# Tuning a nanobody against a bacterial SCP orthologue

The target was a bacterial SCP orthologue domain-containing protein.

Target sequence: MPRRTIDDGDGRSALAAVQGGSTARADVATAVRWTLQRLAEDVPGNSVEVRVPPYAAVQAIPGPRHTRGTPPNVVETDAATWIALATGTLRWDEAVEAARVSASGSRADLTEFLPVRLAG

Starting nanobody, numbered sequentially: ELQLVESGGGLVQAGGSLTVSCAASGFTFSDYSMGWSRQAPGKERELVAAITSTGWIYYADTVKGRFTISRDNAKNTLYLQMNSLKPEDTAMYYCAADLYRDNYFILDEYEYWGQGTQVTVSG

Modelled complex:
Amino acid sequence: MPRRTIDDGDGRSALAAVQGGSTARADVATAVRWTLQRLAEDVPGNSVEVRVPPYAAVQAIPGPRHTRGTPPNVVETDAATWIALATGTLRWDEAVEAARVSASGSRADLTEFLPVRLAG
Amino acid sequence: ELQLVESGGGLVQAGGSLTVSCAASGFTFSDYSMGWSRQAPGKERELVAAITSTGWIYYADTVKGRFTISRDNAKNTLYLQMNSLKPEDTAMYYCAADLYRDNYFILDEYEYWGQGTQVTVSG
């Protein structure tokens, strides 16, 4: 478990602020980190690394695990794209078609795992 | 006992190059995600470059193409090679480290910080 687990209340508050138009770095950082944390908690595994610079990355999703070094399946997005995916306002296939995500590896497809389960 | 000690800062003319180093001790270096942040007077600290334990390398837009982060796990040393320096790069440069499980990385917040090395770029 990471030492800096974000409480659901703090995560929901930050996400609500961002959805309401906040561009404050603290709100965006908390929203991104919390939604990534929820993905890793809901779909535990090491088969895909999901990166949202400059805030965080998680490894998630069952499957063949990379052992050490560079992961074989990588997804990278900016914060706005990740939040849209995590909340379901943007579908995975739409993000791929619009070149809003960088997906590398045969298992780097988040369709089955989005939106992230963010309600209580 | 965790220590991060930066060195290599100094005064350099605009357009010049400089490498700063960070000697790390008190932990298993290869298990940590590492980064360089900088702070100019009157400004907030900003992440400049990071390299995670899984080999992900990030650069801030303001330094892409000019700066190179690297790590030497045998020497427990993190490097930042800075080329084409500009007066805007003038700042205290901090080495930072964070221990996380393999599943989670936080790039722009670090638990451990060095004391910094000053880089001054004169025009």

Nothing was measured in the lab: every structure and outcome here was a computational prediction.

## Variant 1: R101Y, Y104L, F105Q

With R101Y, Y104L and F105Q, all in CDR3, predicted binding improved. Arg101 had only grazed the target's Met1, whereas Tyr101 lay against its Pro2 and Arg3. Leu104 still packed against target Val58, and Gln105 kept the backbone hydrogen bond to target Ala57 but lost the phenylalanine's packing there.

Elsewhere, the binder gained contacts with target Gly45, Ala56 and Gln59. No substitution could be credited individually, and all three entered the new baseline.

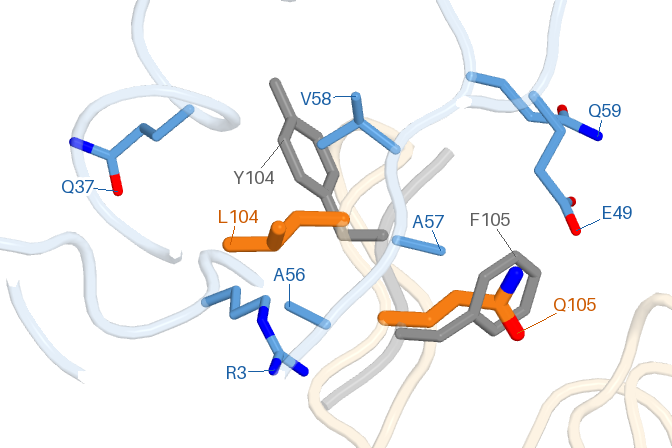
Y104L and F105Q near target Ala57 and Val58, with old side chains gray, new ones orange and target residues blue. Only one of the repeated predictions is pictured each time, with dashes for its possible hydrogen bonds; the text follows the consensus of the predictions, so the two can differ.

## Variant 2: N103I

For the N103I variant, computed affinity declined sharply. The binder's Asn103 had hydrogen-bonded to target Asn46 and the backbone of Gly45 and Gln59. With isoleucine, no reliable binding pose emerged, probably because a hydrocarbon side chain cannot satisfy these polar partners.

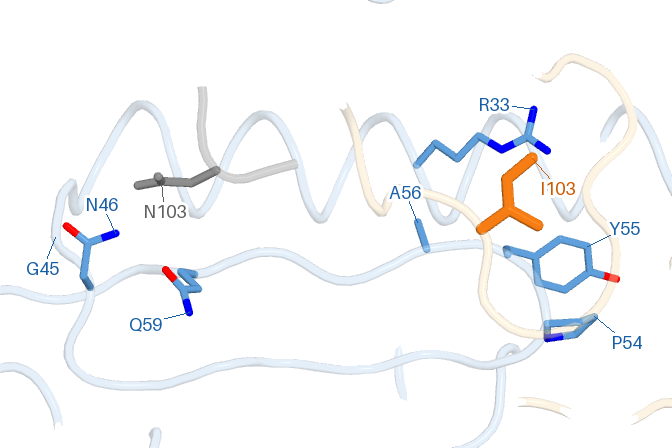
N103I laid onto the baseline pose, near target Gly45, Asn46 and Gln59.

## Variant 3: L104V

When the binder took on L104V, the result was a large predicted loss of binding. Leu104 had rested against target Val58, but the variant could not be placed with confidence. Valine is also hydrophobic, so its shorter reach or its branching next to the backbone may have been the problem.

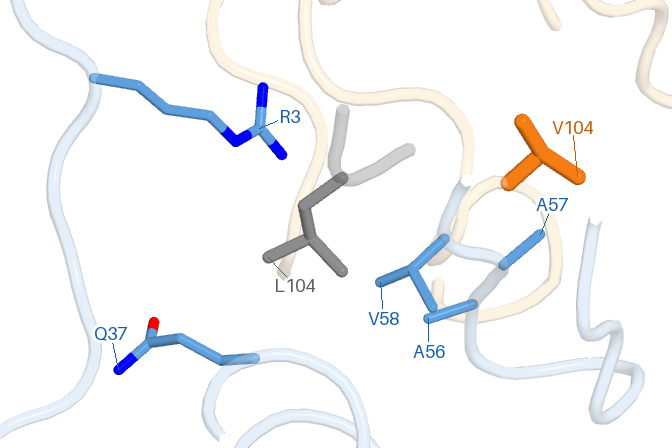
L104V superimposed on the baseline pose, beside target Gln37 and Val58.

## Variant 4: T54V, D98A, L107V

With T54V, D98A and L107V, modelled binding deteriorated badly, leaving no dependable complex. Valine removed the hydroxyl of the binder's Thr54, in CDR2, which had hydrogen-bonded to target Glu49. Leu107 had packed against target Pro54 and paired with the backbone of target Tyr55, while Asp98 had no consistent partner. Any of the substitutions could have contributed.

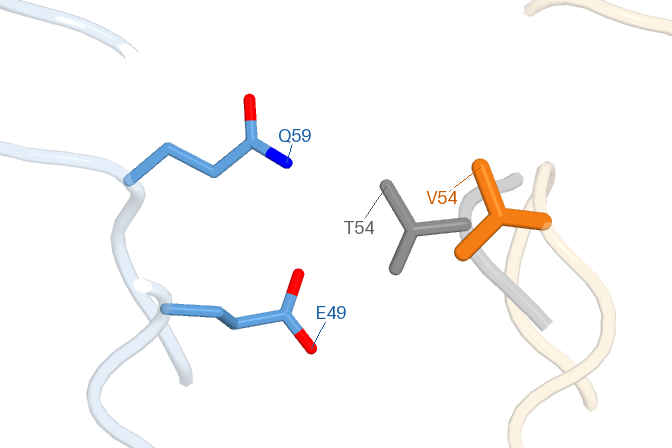
T54V laid onto the baseline pose, with target Glu49 and Gln59.

## Variant 5: L104K

For the L104K variant, predicted affinity declined. Lys104 traded the leucine's packing against target Val58 for hydrogen bonds to the target's Gln37 and Arg4 backbone. Those bonds apparently did not make up for the nonpolar contact, and the baseline kept leucine.

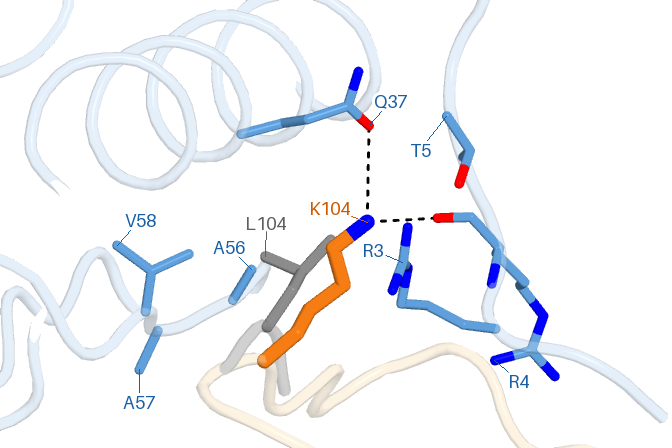
L104K among target Arg4, Gln37 and Val58.

## Variant 6: Y101R, L104Y, Q105G

Giving the binder Y101R, L104Y and Q105G resulted in a large computed loss of binding, with no trustworthy pose. The first two restored starting residues, while glycine replaced the glutamine whose backbone had paired with target Ala57. Glycine can make that bond too, but its flexibility may have loosened the loop. Its effect was not separated from the reversions.

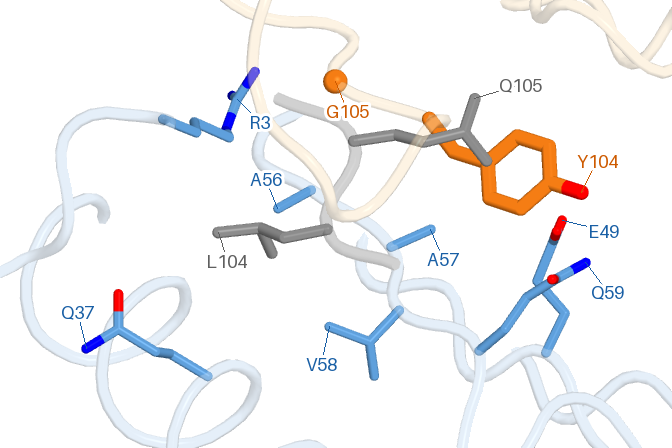
L104Y and Q105G overlaid on the baseline pose, near target Ala57 and Val58.

## Variant 7: W56Y, L99E, Y101E

With W56Y, L99E and Y101E, predicted binding deteriorated severely, and the binder's position became uncertain. Its Trp56 had covered target Arg51, Pro53, Ala56 and Ala57, a patch that tyrosine's smaller ring might not span. The glutamates replaced Leu99, which had brushed target Arg3, and Tyr101, which had leaned on target Pro2 and Arg3. Any attraction to the nearby arginines seemed too little to rescue the combination.

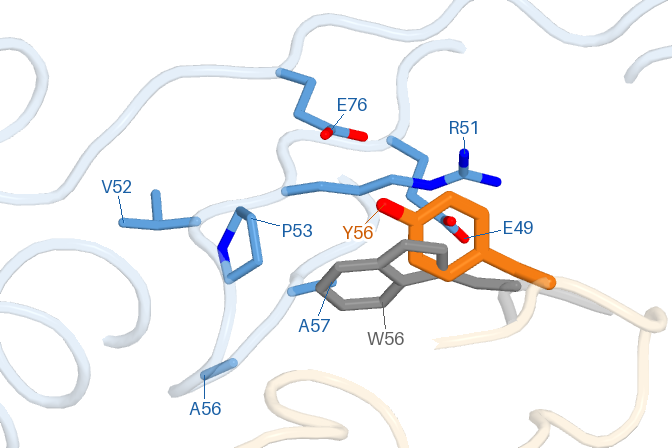
W56Y laid onto the baseline pose, facing target Arg51, Pro53, Ala56 and Ala57.

## Variant 8: Y101A, I106G

For the Y101A and I106G variant, modelled affinity declined steeply, and no convincing complex formed. The binder lost both the ring that had met target Pro2 and Arg3 and the Ile106 side chain that had lain against target Arg33. Lost packing and a floppier CDR3 were both plausible causes.

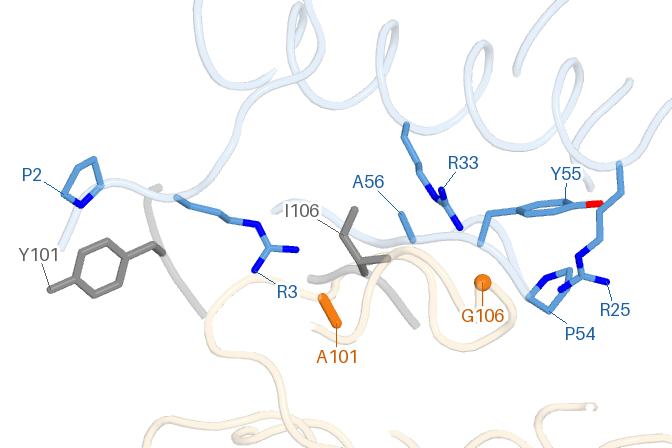
Y101A and I106G overlaid on the baseline pose, with target Pro2, Arg3 and Arg33.

## Variant 9: Y101R

When the binder took on Y101R alone, the result was an improvement in predicted binding. The restored arginine packed against target Arg4 in place of Pro2 and Arg3. The contacts did not readily explain the gain: like charges came close, binder Tyr100 lost its hydrogen bond to target Gln59, and binder Asp108 stopped packing against target Pro54.

This became the baseline, and it suggested that variant 1 owed its advantage to Y104L, F105Q or both.

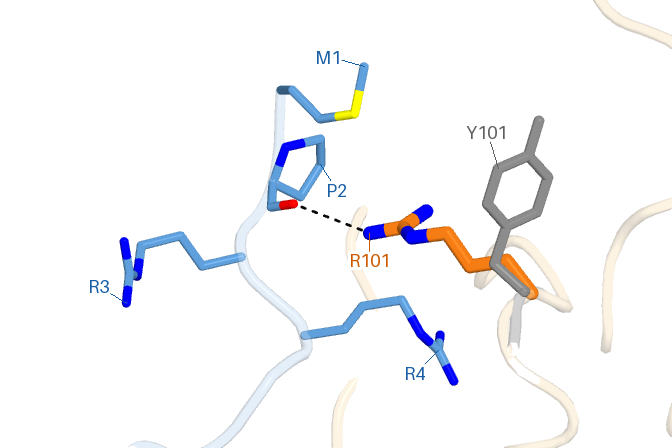
Y101R beside target Met1, Pro2, Arg3 and Arg4.

## Variant 10: Q105I, L107I

With Q105I and L107I, computed binding improved. Both positions kept their backbone hydrogen bonds to the target strand. Ile105 added packing against target Ala57, Ile107 packed against target Tyr55 as well as Pro54, and Tyr100 regained its bond to target Gln59.

Isoleucine favors an extended backbone and offers a nonpolar surface, which may have suited this strand pairing. The substitutions, never tested separately, joined the baseline together.

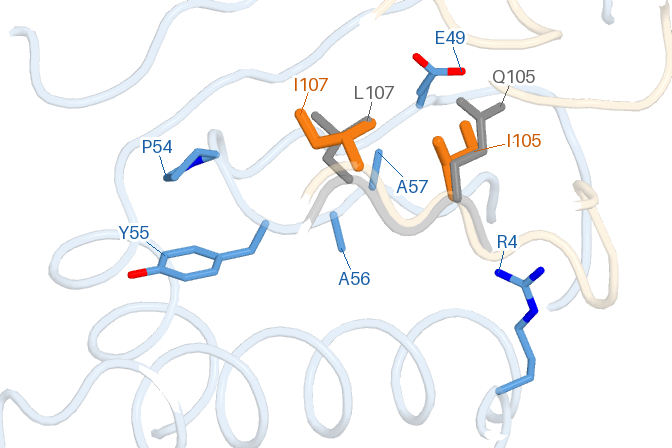
Q105I and L107I along target Pro54, Tyr55, Ala56 and Ala57.

## Variant 11: I107S

For the I107S variant, predicted affinity declined drastically, and no pose was credible. Serine could in principle keep the backbone bond to target Tyr55, but it is small and polar. The binder therefore seemed to depend on nonpolar bulk against target Pro54 and Tyr55.

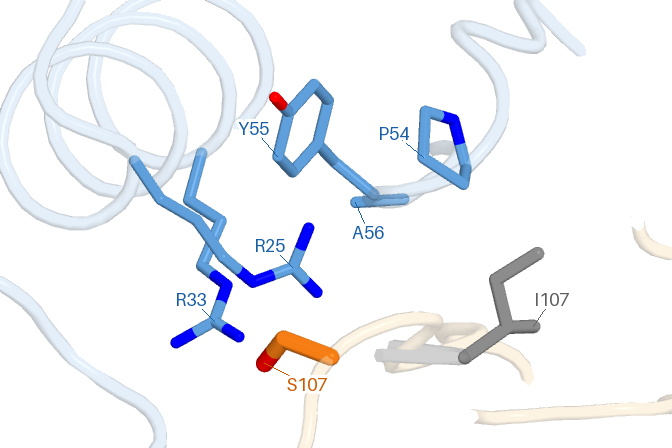
I107S superimposed on the baseline pose, near target Pro54 and Tyr55.

## Variant 12: W56Q

Giving the binder W56Q resulted in a modelled loss of binding. Gln56 still reached target Arg51 but gave up the tryptophan's contacts with Pro53, Ala56 and Ala57. The binder's Tyr58 also lost target Pro53, and its Leu104 lost a backbone hydrogen bond to target Arg4. New contacts from binder Ile107 and Asp108 apparently could not replace the broad indole ring.

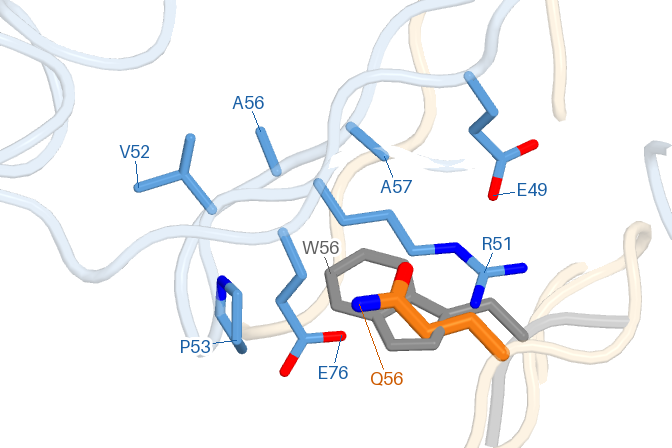
W56Q facing target Arg51, Pro53, Ala56 and Ala57.

## Variant 13: Y58R

With Y58R, in CDR2, predicted binding deteriorated greatly. Arginine packed against target Pro53 and Pro54 as tyrosine had, but the pose shifted. Binder Trp56 lost target Ala56, while Leu99 and Leu104 lost backbone hydrogen bonds to target Arg4. Aromatic rings stack well on prolines, so Tyr58 may have helped orient the whole binder.

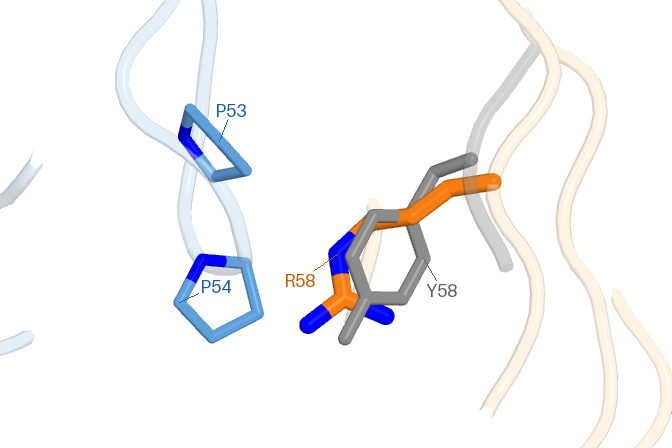
Y58R beside target Pro53 and Pro54.

## Variant 14: T54L, R101E, N103S

For the T54L, R101E and N103S variant, computed affinity declined sharply, with no reliable placement on the target. Leucine could not reproduce Thr54's hydrogen bond to target Glu49, and serine may have been too short to match Asn103's bonds to target Gly45 and Gln59. Glu101 offered a charge complementary to target Arg4, but its own effect could not be untangled.

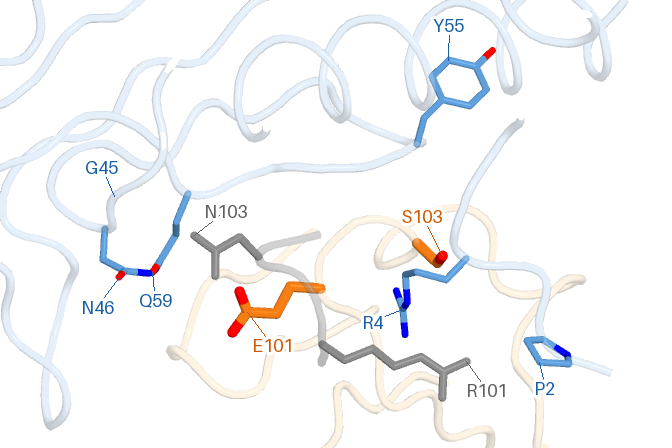
N103S and R101E laid onto the baseline pose, near target Arg4, Gly45 and Gln59.

## Variant 15: L99Q

When the binder took on L99Q, the result was essentially no change in predicted binding. Leucine and glutamine both made a backbone hydrogen bond to target Arg4, which probably explained why the side chain mattered little. The baseline retained Leu99.

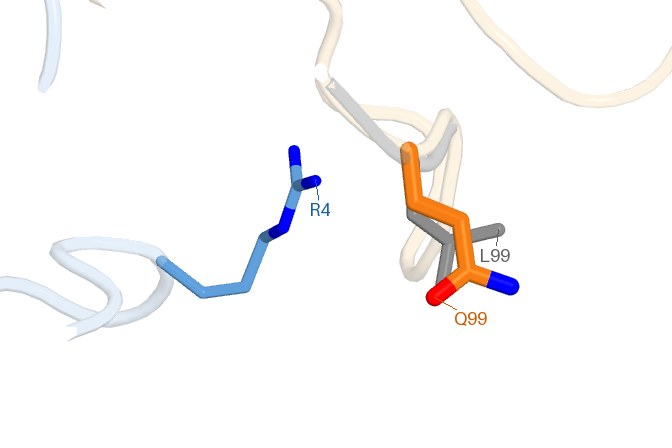
L99Q next to target Arg4.

## Variant 16: Y58T, I107T, D108L

With Y58T, I107T and D108L, modelled binding deteriorated badly. Thr58 only skimmed target Pro54, and Thr107 lost the isoleucine's packing and its backbone bond to target Tyr55. Leu108 lay against target Pro54 and Tyr55 but forfeited the aspartate's salt bridges to target Arg25 and Arg33. Binder Leu99 and Arg101 also let go of target Arg4, so the damage may have had several sources.

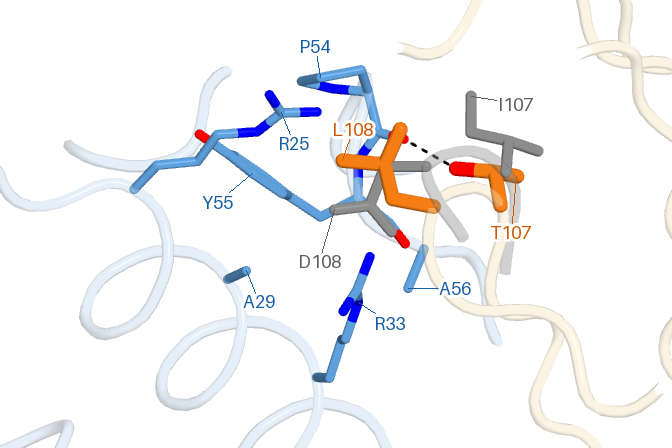
D108L and I107T near target Arg25, Arg33, Pro54 and Tyr55.

## What this target wanted from a binder

Variant 10 was the best overall. It differed from the start by Y104L, F105I and L107I, and its predicted binding was far better, with a confidently modelled interface.

Final sequence: ELQLVESGGGLVQAGGSLTVSCAASGFTFSDYSMGWSRQAPGKERELVAAITSTGWIYYADTVKGRFTISRDNAKNTLYLQMNSLKPEDTAMYYCAADLYRDNLIIIDEYEYWGQGTQVTVSG

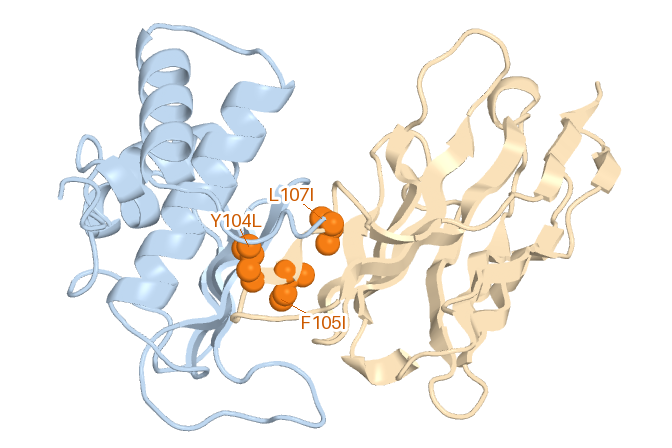
The final complex, with the target pale blue, the binder pale orange and side chains that differ from the start as orange spheres.

The predictions favored a CDR3 that paired its backbone with the target strand from Tyr55 to Gln59 and presented sizable aliphatic side chains: leucine at 104 and isoleucine at 105 through 107. Polar residues flanked this stretch, with binder Asn103 bonding to target Gly45 and Gln59, Asp108 meeting target Arg25 and Arg33, and Glu109 also meeting Arg33.

In CDR2, they favored aromatic Trp56 and Tyr58 around target Pro53, with Thr54 bonding to target Glu49. Support for binder Thr54, Ile105, Ile106 and Asp108 came only from combined substitutions, and Glu109 was never varied. Binder position 99 tolerated glutamine, and 101 did better with arginine than tyrosine despite the neighboring positive charge.

The predictions argued against isoleucine at binder position 103, a shorter or charged side chain at 104, a small polar one at 107, and giving up the rings at 56 or 58.